Designing a minibinder against a DUF1566 domain protein

How does a small helical protein recognize a surface where opposite charges sit beside exposed nonpolar groups? The site considered here, on a DUF1566 domain-containing protein from Thiolapillus sp., has a helix bearing an aspartate and an arginine, flanked by loops that display phenylalanine, leucine and tyrosine. A binder must cover the nonpolar groups while compensating polar ones for the water they lose. All structures and binding effects described here come from computational prediction, not from laboratory measurement.

Target sequence: YQMGGRLAGNIDWRVSYIVTPRFTDNTDGTVTDNLTGLIWLKNANCIADNTGFDNSGTPNDGMVTWQQALDFVRGLNAALYDCKDGSNGGSAQTDWRMPNYNELLSVFDPSENDPALPTDHPFSNVQAERYWSSSTGVGVNEKDAFVVDPGSGNGTGNPKSMFLYLWPVRGGKSLP

Starting binder, 74 residues: MSIHERYRLLMKYLREVEEELPERPDLVRSVAKLFKNILVEDGGYTPEEVEEIIKKEFPEYYEILRKAFKELYQ

A model of the two together, with the target as the first chain:
């Protein structure tokens, strides 16, 4: 476990840690990123099949406000949701969270594109639009949260009132 | 998971968030959709039975929850 001014794990992408396999499908609806030790939902749009979170104007597309994404995570930890894809993902664990910006950046490989993931990744439903992180702006940007675009693996800030995707994560070491 | 266990977990969750409901209409709407999904669609309850459950279990928040729940059928 490494600490610094960068993402959790403090992985230097220029060195390109070679971990084979990069991902382990745990066969319970979760995937371990063997590089970081983070555990992701296998279904990268699990919220889409939970009708209480379809406020974007396109029903059941999974696009939600930042606060709604947090509400879904809370409901997931309360075992009220599952991904409704037969995986039972999310219903067996109570420690899910919205990834912080560095965690979300870490799952993508900026040397790949469309999505910025290894070709043989085990995830399902990775969306072509930006994903929310729990990392918020400060000062004049406090209404924004950082997001990552899976097409490029690059991030920016977006107003929390927009409708974007959520990819819950668990595990990893907490910062001191 | 049985409908009985899902019902229990829904009630437990709502107890944990109930004080937020007056300030959070989006949360109220998502809870109303949980009632519809879990109790009506999966559990076979009628909407009227769900409204009675809300009244019995959450009398302090009945009006805001009932309003959001009824709006799902308009």
């Amino acid at each position: 476990y490494q600490m610094g001014g960068r993402l959790a794990g403090n992985i230097d992408w220029r060195v390109s840690y070679i971990v084979t396999p990069r991902f382990t499908d745990n066969t319970d609806g979760t995937v371990t990123d063997n590089l970081t030790g983070l555990i992701w939902l296998k279904n990268a749009n699990c919220i889409a099949d939970n009708t209480g979170f379809d406020n974007s104007g396109t029903p059941n597309d999974g696009m939600v406000t930042w606060q709604q994404a947090l509400d879904f995570v809370r409901g997931l930890n309360a075992a009220l949701y599952d991904c409704k894809d037969g995986s039972n993902g999310g219903s067996a664990q109570t420690d899910w969270r919205m990834p912080n910006y560095n965690e979300l950046l870490s799952v993508f490989d900026p040397s790949e594109n469309d999505p910025a993931l290894p070709t043989d990744h085990p995830f399902s439903n990775v969306q072509a639009e930006r994903y929310w992180s729990s990392s918020t702006g400060v000062g004049v940007n406090e209404k924004d949260a950082f997001v990552v675009d899976p097409g490029s693996g690059n991030g920016t800030g977006n107003p929390k009132s927009m409708f974007l995707y959520l990819w819950p994560v668990r595990g990893g070491k907490s910062l001191p | 998971m049985s409908i009985h266990e899902r019902y229990r977990l829904l009630m437990k969750y709502l107890r944990e968030v109930e004080e937020e409901l007056p300030e959070r209409p989006d949360l109220v709407r998502s809870v109303a959709k949980l009632f519809k999904n879990i109790l009506v669609e999966d559990g076979g309850y009628t909407p009227e039975e769900v409204e009675e459950i809300i009244k019995k279990e959450f009398p302090e928040y009945y009006e805001i929850l009932r309003k959001a729940f009824k709006e799902l059928y308009q």

In the starting model, binder Glu20 and Arg24 pair with target Arg74 and Asp71, respectively, while binder Tyr13 and Leu34 meet target Leu80. Each candidate makes substitutions in the running best, which is initially this binder.

The first candidate carries Arg24Glu, in the loop between binder helices 1 and 2, and is predicted to diminish binding greatly. The arginine lies against target Gln67 and forms a salt bridge with Asp71. Glutamate might suit the nearby target Arg74, but it probably repels Asp71, and no reliable bound arrangement emerges.

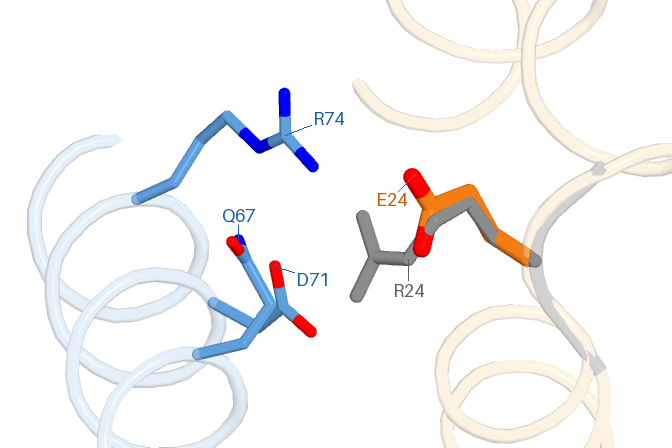
Arg24Glu, with the old side chain in gray, the new one in orange, and target Gln67, Asp71 and Arg74 in blue. The close-ups each come from a single predicted structure, whose polar contacts are dashed; the text follows the consensus of the predictions, so the two can differ.

With Arg29Leu in helix 2, predicted affinity decreases sharply. The arginine only grazes target Gln68, yet the leucine variant cannot be placed with confidence. So slight a contact does not explain the loss.

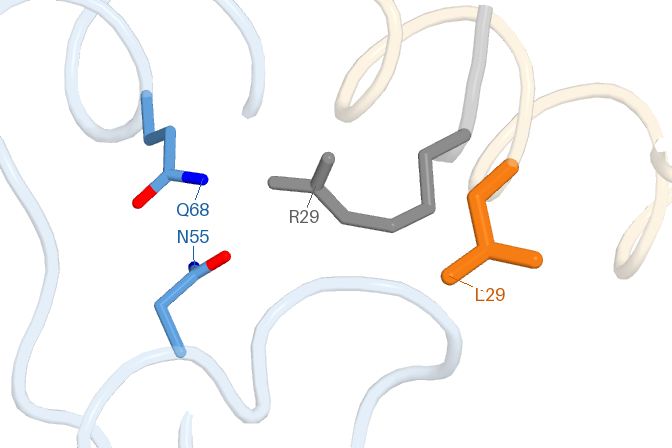
Arg29Leu with target Asn55 and Gln68.

Leu10Pro in helix 1 and Ser30Asn in helix 2 are together strongly disfavored by the calculation. The leucine brushes target Leu80, and the serine rests on target Phe53. Proline may disrupt the helix and asparagine may crowd the ring, but their effects cannot be separated.

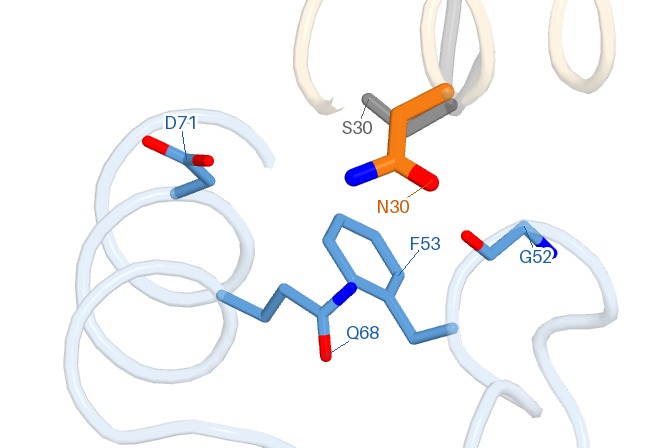
Ser30Asn with target Gly52, Phe53, Gln68 and Asp71.

Leu27Ile, in helix 2, is computed to be highly unfavorable. The leucine sits against target Asp71. Isoleucine has the same size but branches next to the backbone, which suggests that shape or helix preference matters here beyond nonpolar character.

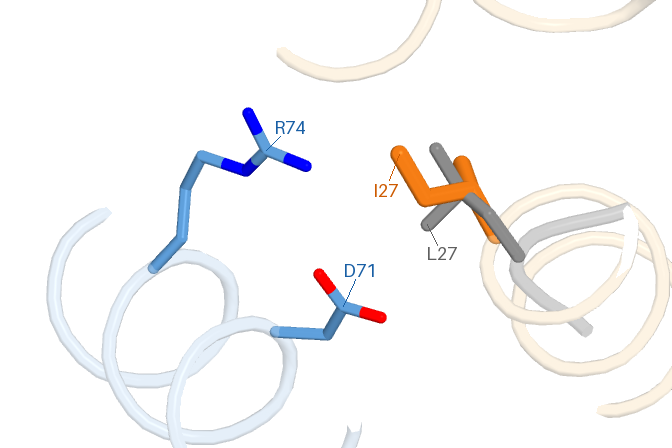
Leu27Ile beside target Asp71 and Arg74.

Combining Arg24Leu with Lys33Ser is predicted to diminish binding severely. Binder Lys33, in helix 2, touches target Gly52 and pairs with Asp54, much as binder Arg24 pairs with target Asp71. Neither replacement can form a salt bridge, a plausible reason why the docking becomes uncertain.

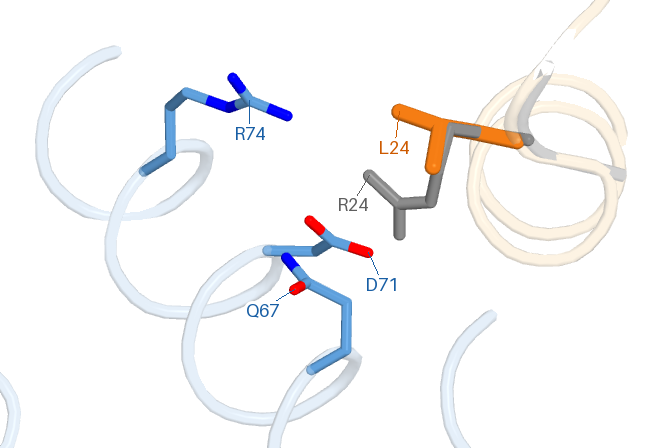
Arg24Leu with target Gln67, Asp71 and Arg74.

For Glu20Gln in helix 1, predicted affinity decreases steeply. The glutamate forms a salt bridge with target Arg74. Glutamine keeps roughly the same shape and can still hydrogen bond, so the negative charge appears to be what counts.

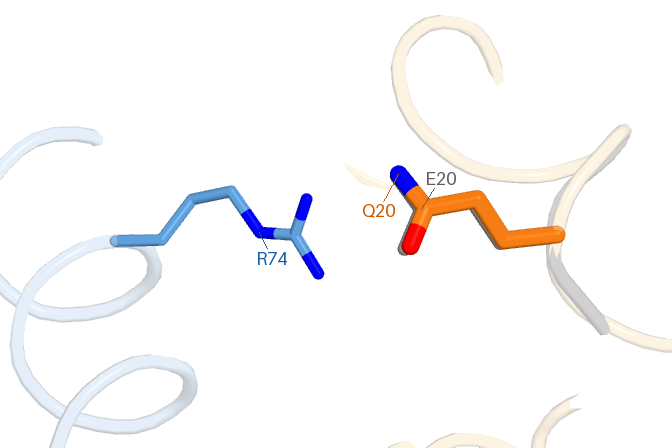
Glu20Gln and target Arg74.

The next candidate joins Leu10Trp, Val17Glu and Ser30Tyr, and is heavily disfavored by the calculation. Binder Val17, in helix 1, leans on target Arg74, which glutamate could in principle attract. The large rings may fit poorly where leucine skims target Leu80 and serine meets Phe53, although no single substitution can be blamed.

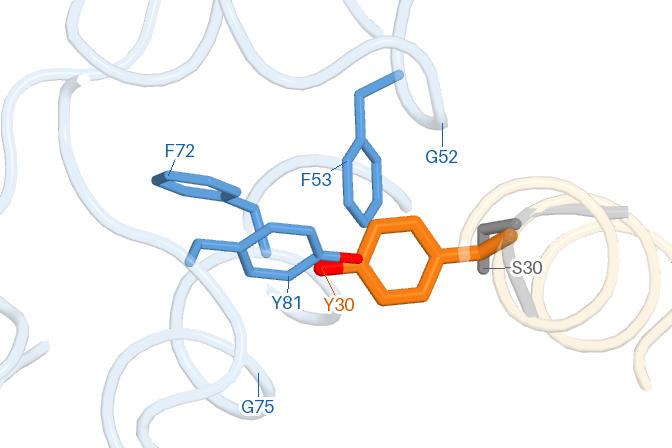
Ser30Tyr among target Gly52, Phe53, Phe72, Gly75 and Tyr81.

Leu27Asp with Lys33Tyr is computed to be very unfavorable. The new aspartate would put negative charge against target Asp71, while the tyrosine gives up the salt bridge to target Asp54. Either could account for the lack of a well-defined complex.

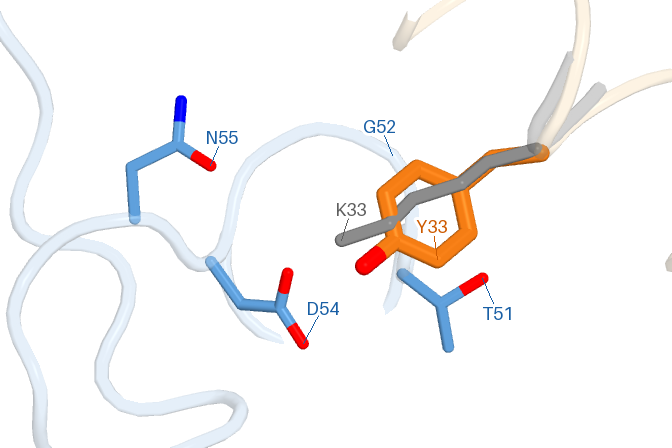
Lys33Tyr with target Thr51, Gly52, Asp54 and Asn55.

When Tyr13Phe, Glu23Asp and Asp26Ala are made together, predicted affinity decreases greatly. In binder helix 1, Tyr13 lies across target Arg74, Gly75, Ala78 and Leu80, whereas Glu23 has no stable partner. Binder Asp26, in helix 2, sits near the like-charged target Asp71. Any relief of that repulsion seems outweighed, perhaps by losing the tyrosine hydroxyl or unsettling the helix ends.

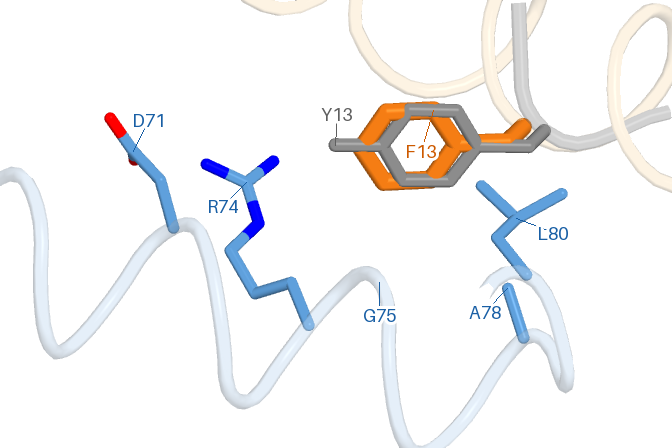
Tyr13Phe with target Asp71, Arg74, Gly75, Ala78 and Leu80.

Arg8Glu, in helix 1, is predicted to boost binding, and this candidate replaces the starting design as the running best. Neither side chain keeps contact with the target, so contacts do not explain the gain. An effect on overall charge or on the helix itself is possible.

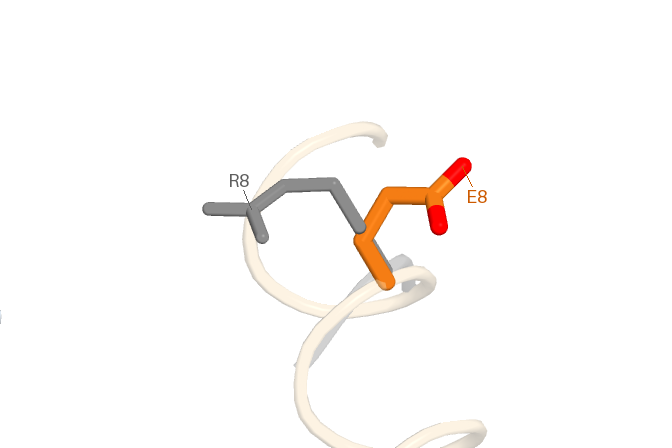
Arg8Glu, with no target residue near enough to draw.

Adding Val17Asp, Asp26Asn and Ser30Tyr is strongly disfavored by the calculation. In the running best, the valine lightly touches target Arg74 and the serine hydrogen bonds to the backbone of target Gly52. Tyrosine is probably too long to keep that bond, and aspartate is a poor helix former. Removing a negative charge near target Asp71 evidently does not compensate.

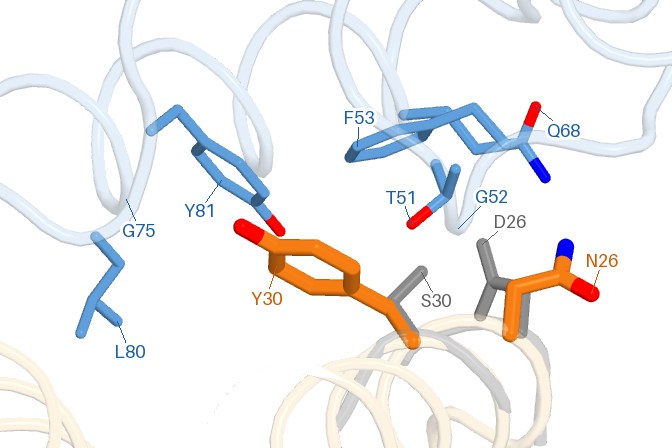
Ser30Tyr and Asp26Asn with target residues including Gly52, Phe53, Gln68 and Tyr81.

Leu10Tyr alone is predicted to diminish binding greatly. The leucine's marginal contact with target Leu80 offers little explanation. It may instead support the binder's own packing in a way that a larger, more polar ring cannot.

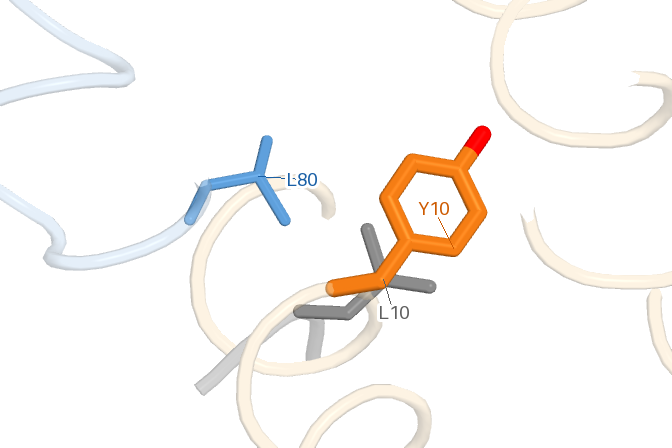
Leu10Tyr and target Leu80.

The helix 2 substitutions Leu27Pro, Lys33Glu and Leu34Phe are computed to be highly unfavorable. Proline may distort the helix where it meets target Asp71, and glutamate would face target Asp54 with a like charge. Phenylalanine may also fit less well than leucine against target Leu80 and Tyr81.

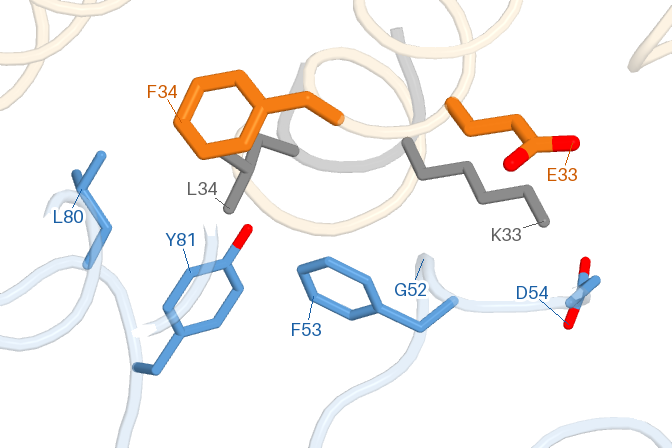
Leu34Phe and Lys33Glu with target Gly52, Phe53, Asp54, Leu80 and Tyr81.

With Leu9Phe, Tyr13Lys and Leu27Ala, predicted affinity decreases sharply. Binder Leu9, in helix 1, only skirts target Ala78, Ala79 and Leu80. Lysine replaces the ring covering target Arg74, Ala78 and Leu80 with a charge likely to repel the arginine, and alanine offers less surface to target Asp71. These possible costs are not isolated.

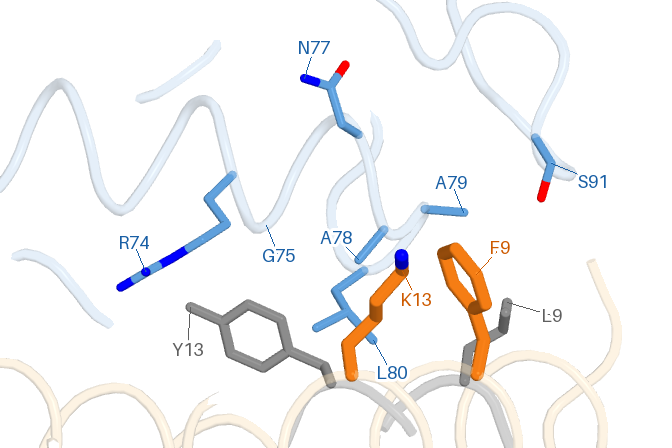
Tyr13Lys and Leu9Phe with target residues including Arg74, Ala78, Ala79 and Leu80.

Asn37Asp in helix 2 and Arg66Lys in helix 4 are together favored by the calculation, and both join Arg8Glu in the running best. Position 37 trades a faint contact with target Thr51 for one with Asn50, while position 66 has no lasting contact before or after. Binder Arg29 now rests against target Asp54, suggesting a small adjustment of helix 2 that cannot be credited to either substitution alone.

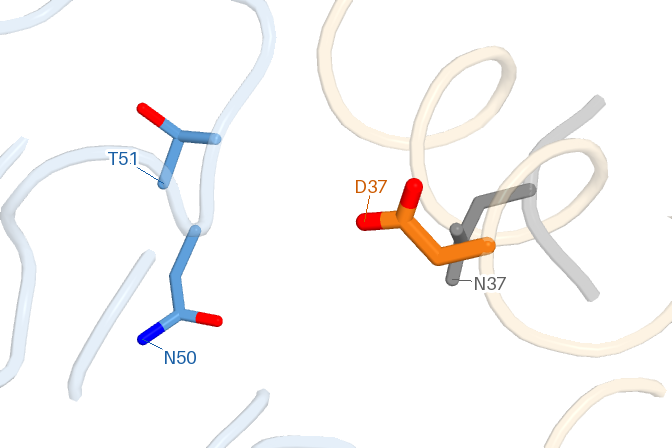
Asn37Asp beside target Asn50 and Thr51.

His4Asp in helix 1, paired with Glu60Lys in a loop, is predicted to diminish binding severely. Neither position engages the target steadily, before or after. Binder Lys33 gains a hydrogen bond to target Thr51, but binder Asp26 loses its contacts with target Phe53 and Gln68, and binder Arg29 leaves target Asp54. The effect thus appears indirect.

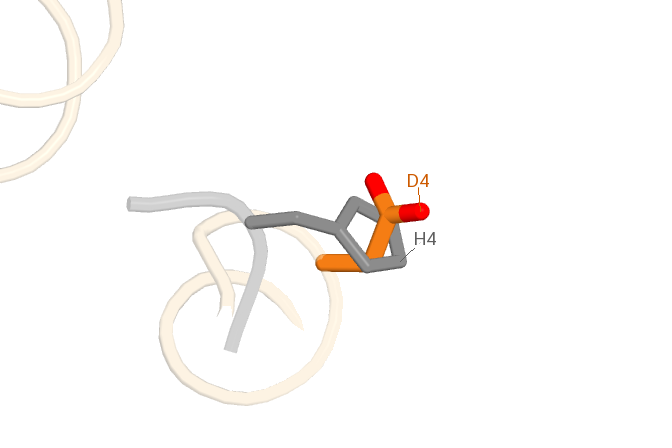
His4Asp, with no target residue within drawing range.

The combination of Leu9Asn, Glu60Lys and Tyr61Gly is computed to be favorable, and all three enter the running best. Asparagine grazes target Ala78, Ala79 and Leu80 as leucine does, and the two loop positions still lack stable target contacts. Elsewhere, binder Ser30 gains a hydrogen bond to the backbone of target Thr51, and binder Ile38 reaches target Leu80. Binder Arg24 is no longer close to the like-charged target Arg74. These changes may outweigh the lost contacts of binder Tyr13 with target Gly75 and of binder Val17 with target Arg74. Glu60Lys also occurs in the preceding candidate, a reminder that a group's result is no verdict on each member.

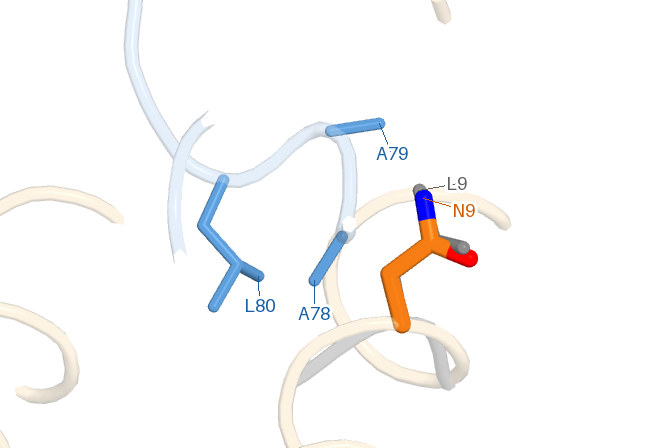
Leu9Asn with target Ala78, Ala79 and Leu80.

For Asn9Leu, Leu27Ile and Ser30Glu together, predicted affinity decreases greatly, and the running best is kept. Position 9 regains leucine at the edge of the site, and Leu27Ile is already disfavored alone. Binder Ser30 now touches target Phe53 and hydrogen bonds to target Tyr81 and the Thr51 backbone, a snug setting that probably cannot accept a longer, charged side chain.

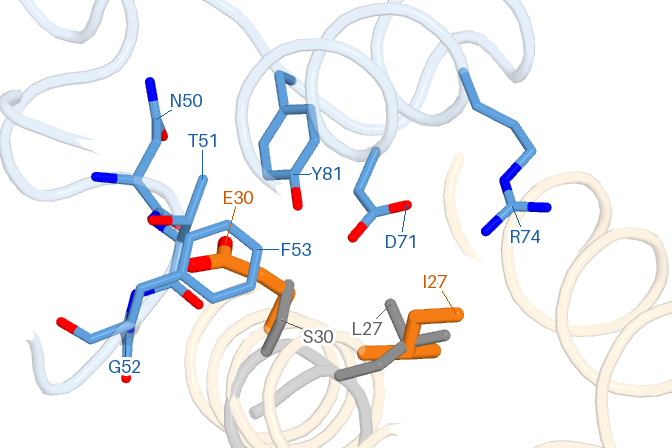
Ser30Glu and Leu27Ile with target residues including Thr51, Phe53, Asp71 and Tyr81.

The best design overall carries Arg8Glu, Leu9Asn, Asn37Asp, Glu60Lys, Tyr61Gly and Arg66Lys. The calculation strongly favors it over the start and models its interface with confidence.

Final sequence: MSIHERYENLMKYLREVEEELPERPDLVRSVAKLFKDILVEDGGYTPEEVEEIIKKEFPKGYEILKKAFKELYQ

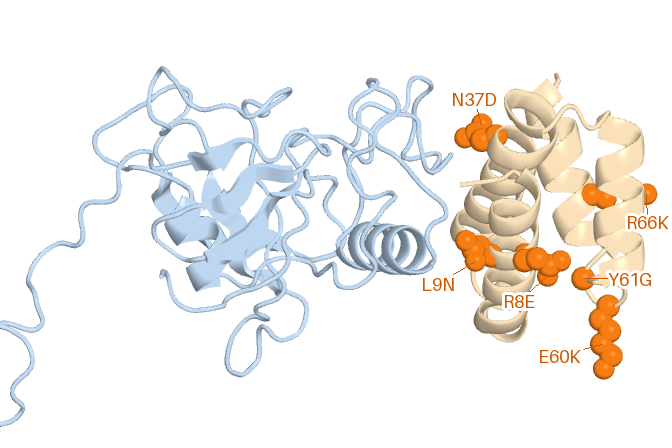
The whole final complex, with the target in pale blue, the binder in pale orange, and side chains that differ from the start as orange spheres.

The predictions favor a binder that matches this target's charges, with glutamate at position 20 for target Arg74 and arginine at 24 for target Asp71. In the final model, aspartate at 37 adds a salt bridge to target Lys84. Binder Tyr13, Leu34 and Ile38 supply an aromatic and aliphatic cover for target Leu80, and leucine is preferred at 27. Along the target loop from Asp49 to Phe53, the favored arrangement has a small hydrogen-bonding serine at 30, with binder Arg29 and Lys33 reaching the target backbone.

The clearest things to avoid, each tested alone, are neutralizing binder Glu20, reversing the charge of Arg24, and placing isoleucine at 27, leucine at 29 or tyrosine at 10. Combined substitutions also argue, less directly, against helix prolines, larger residues at 30 and loss of the lysine at 33. The predicted gains all come from positions with little or no direct contact, so the calculations favor preserving the central side chains and varying their surroundings.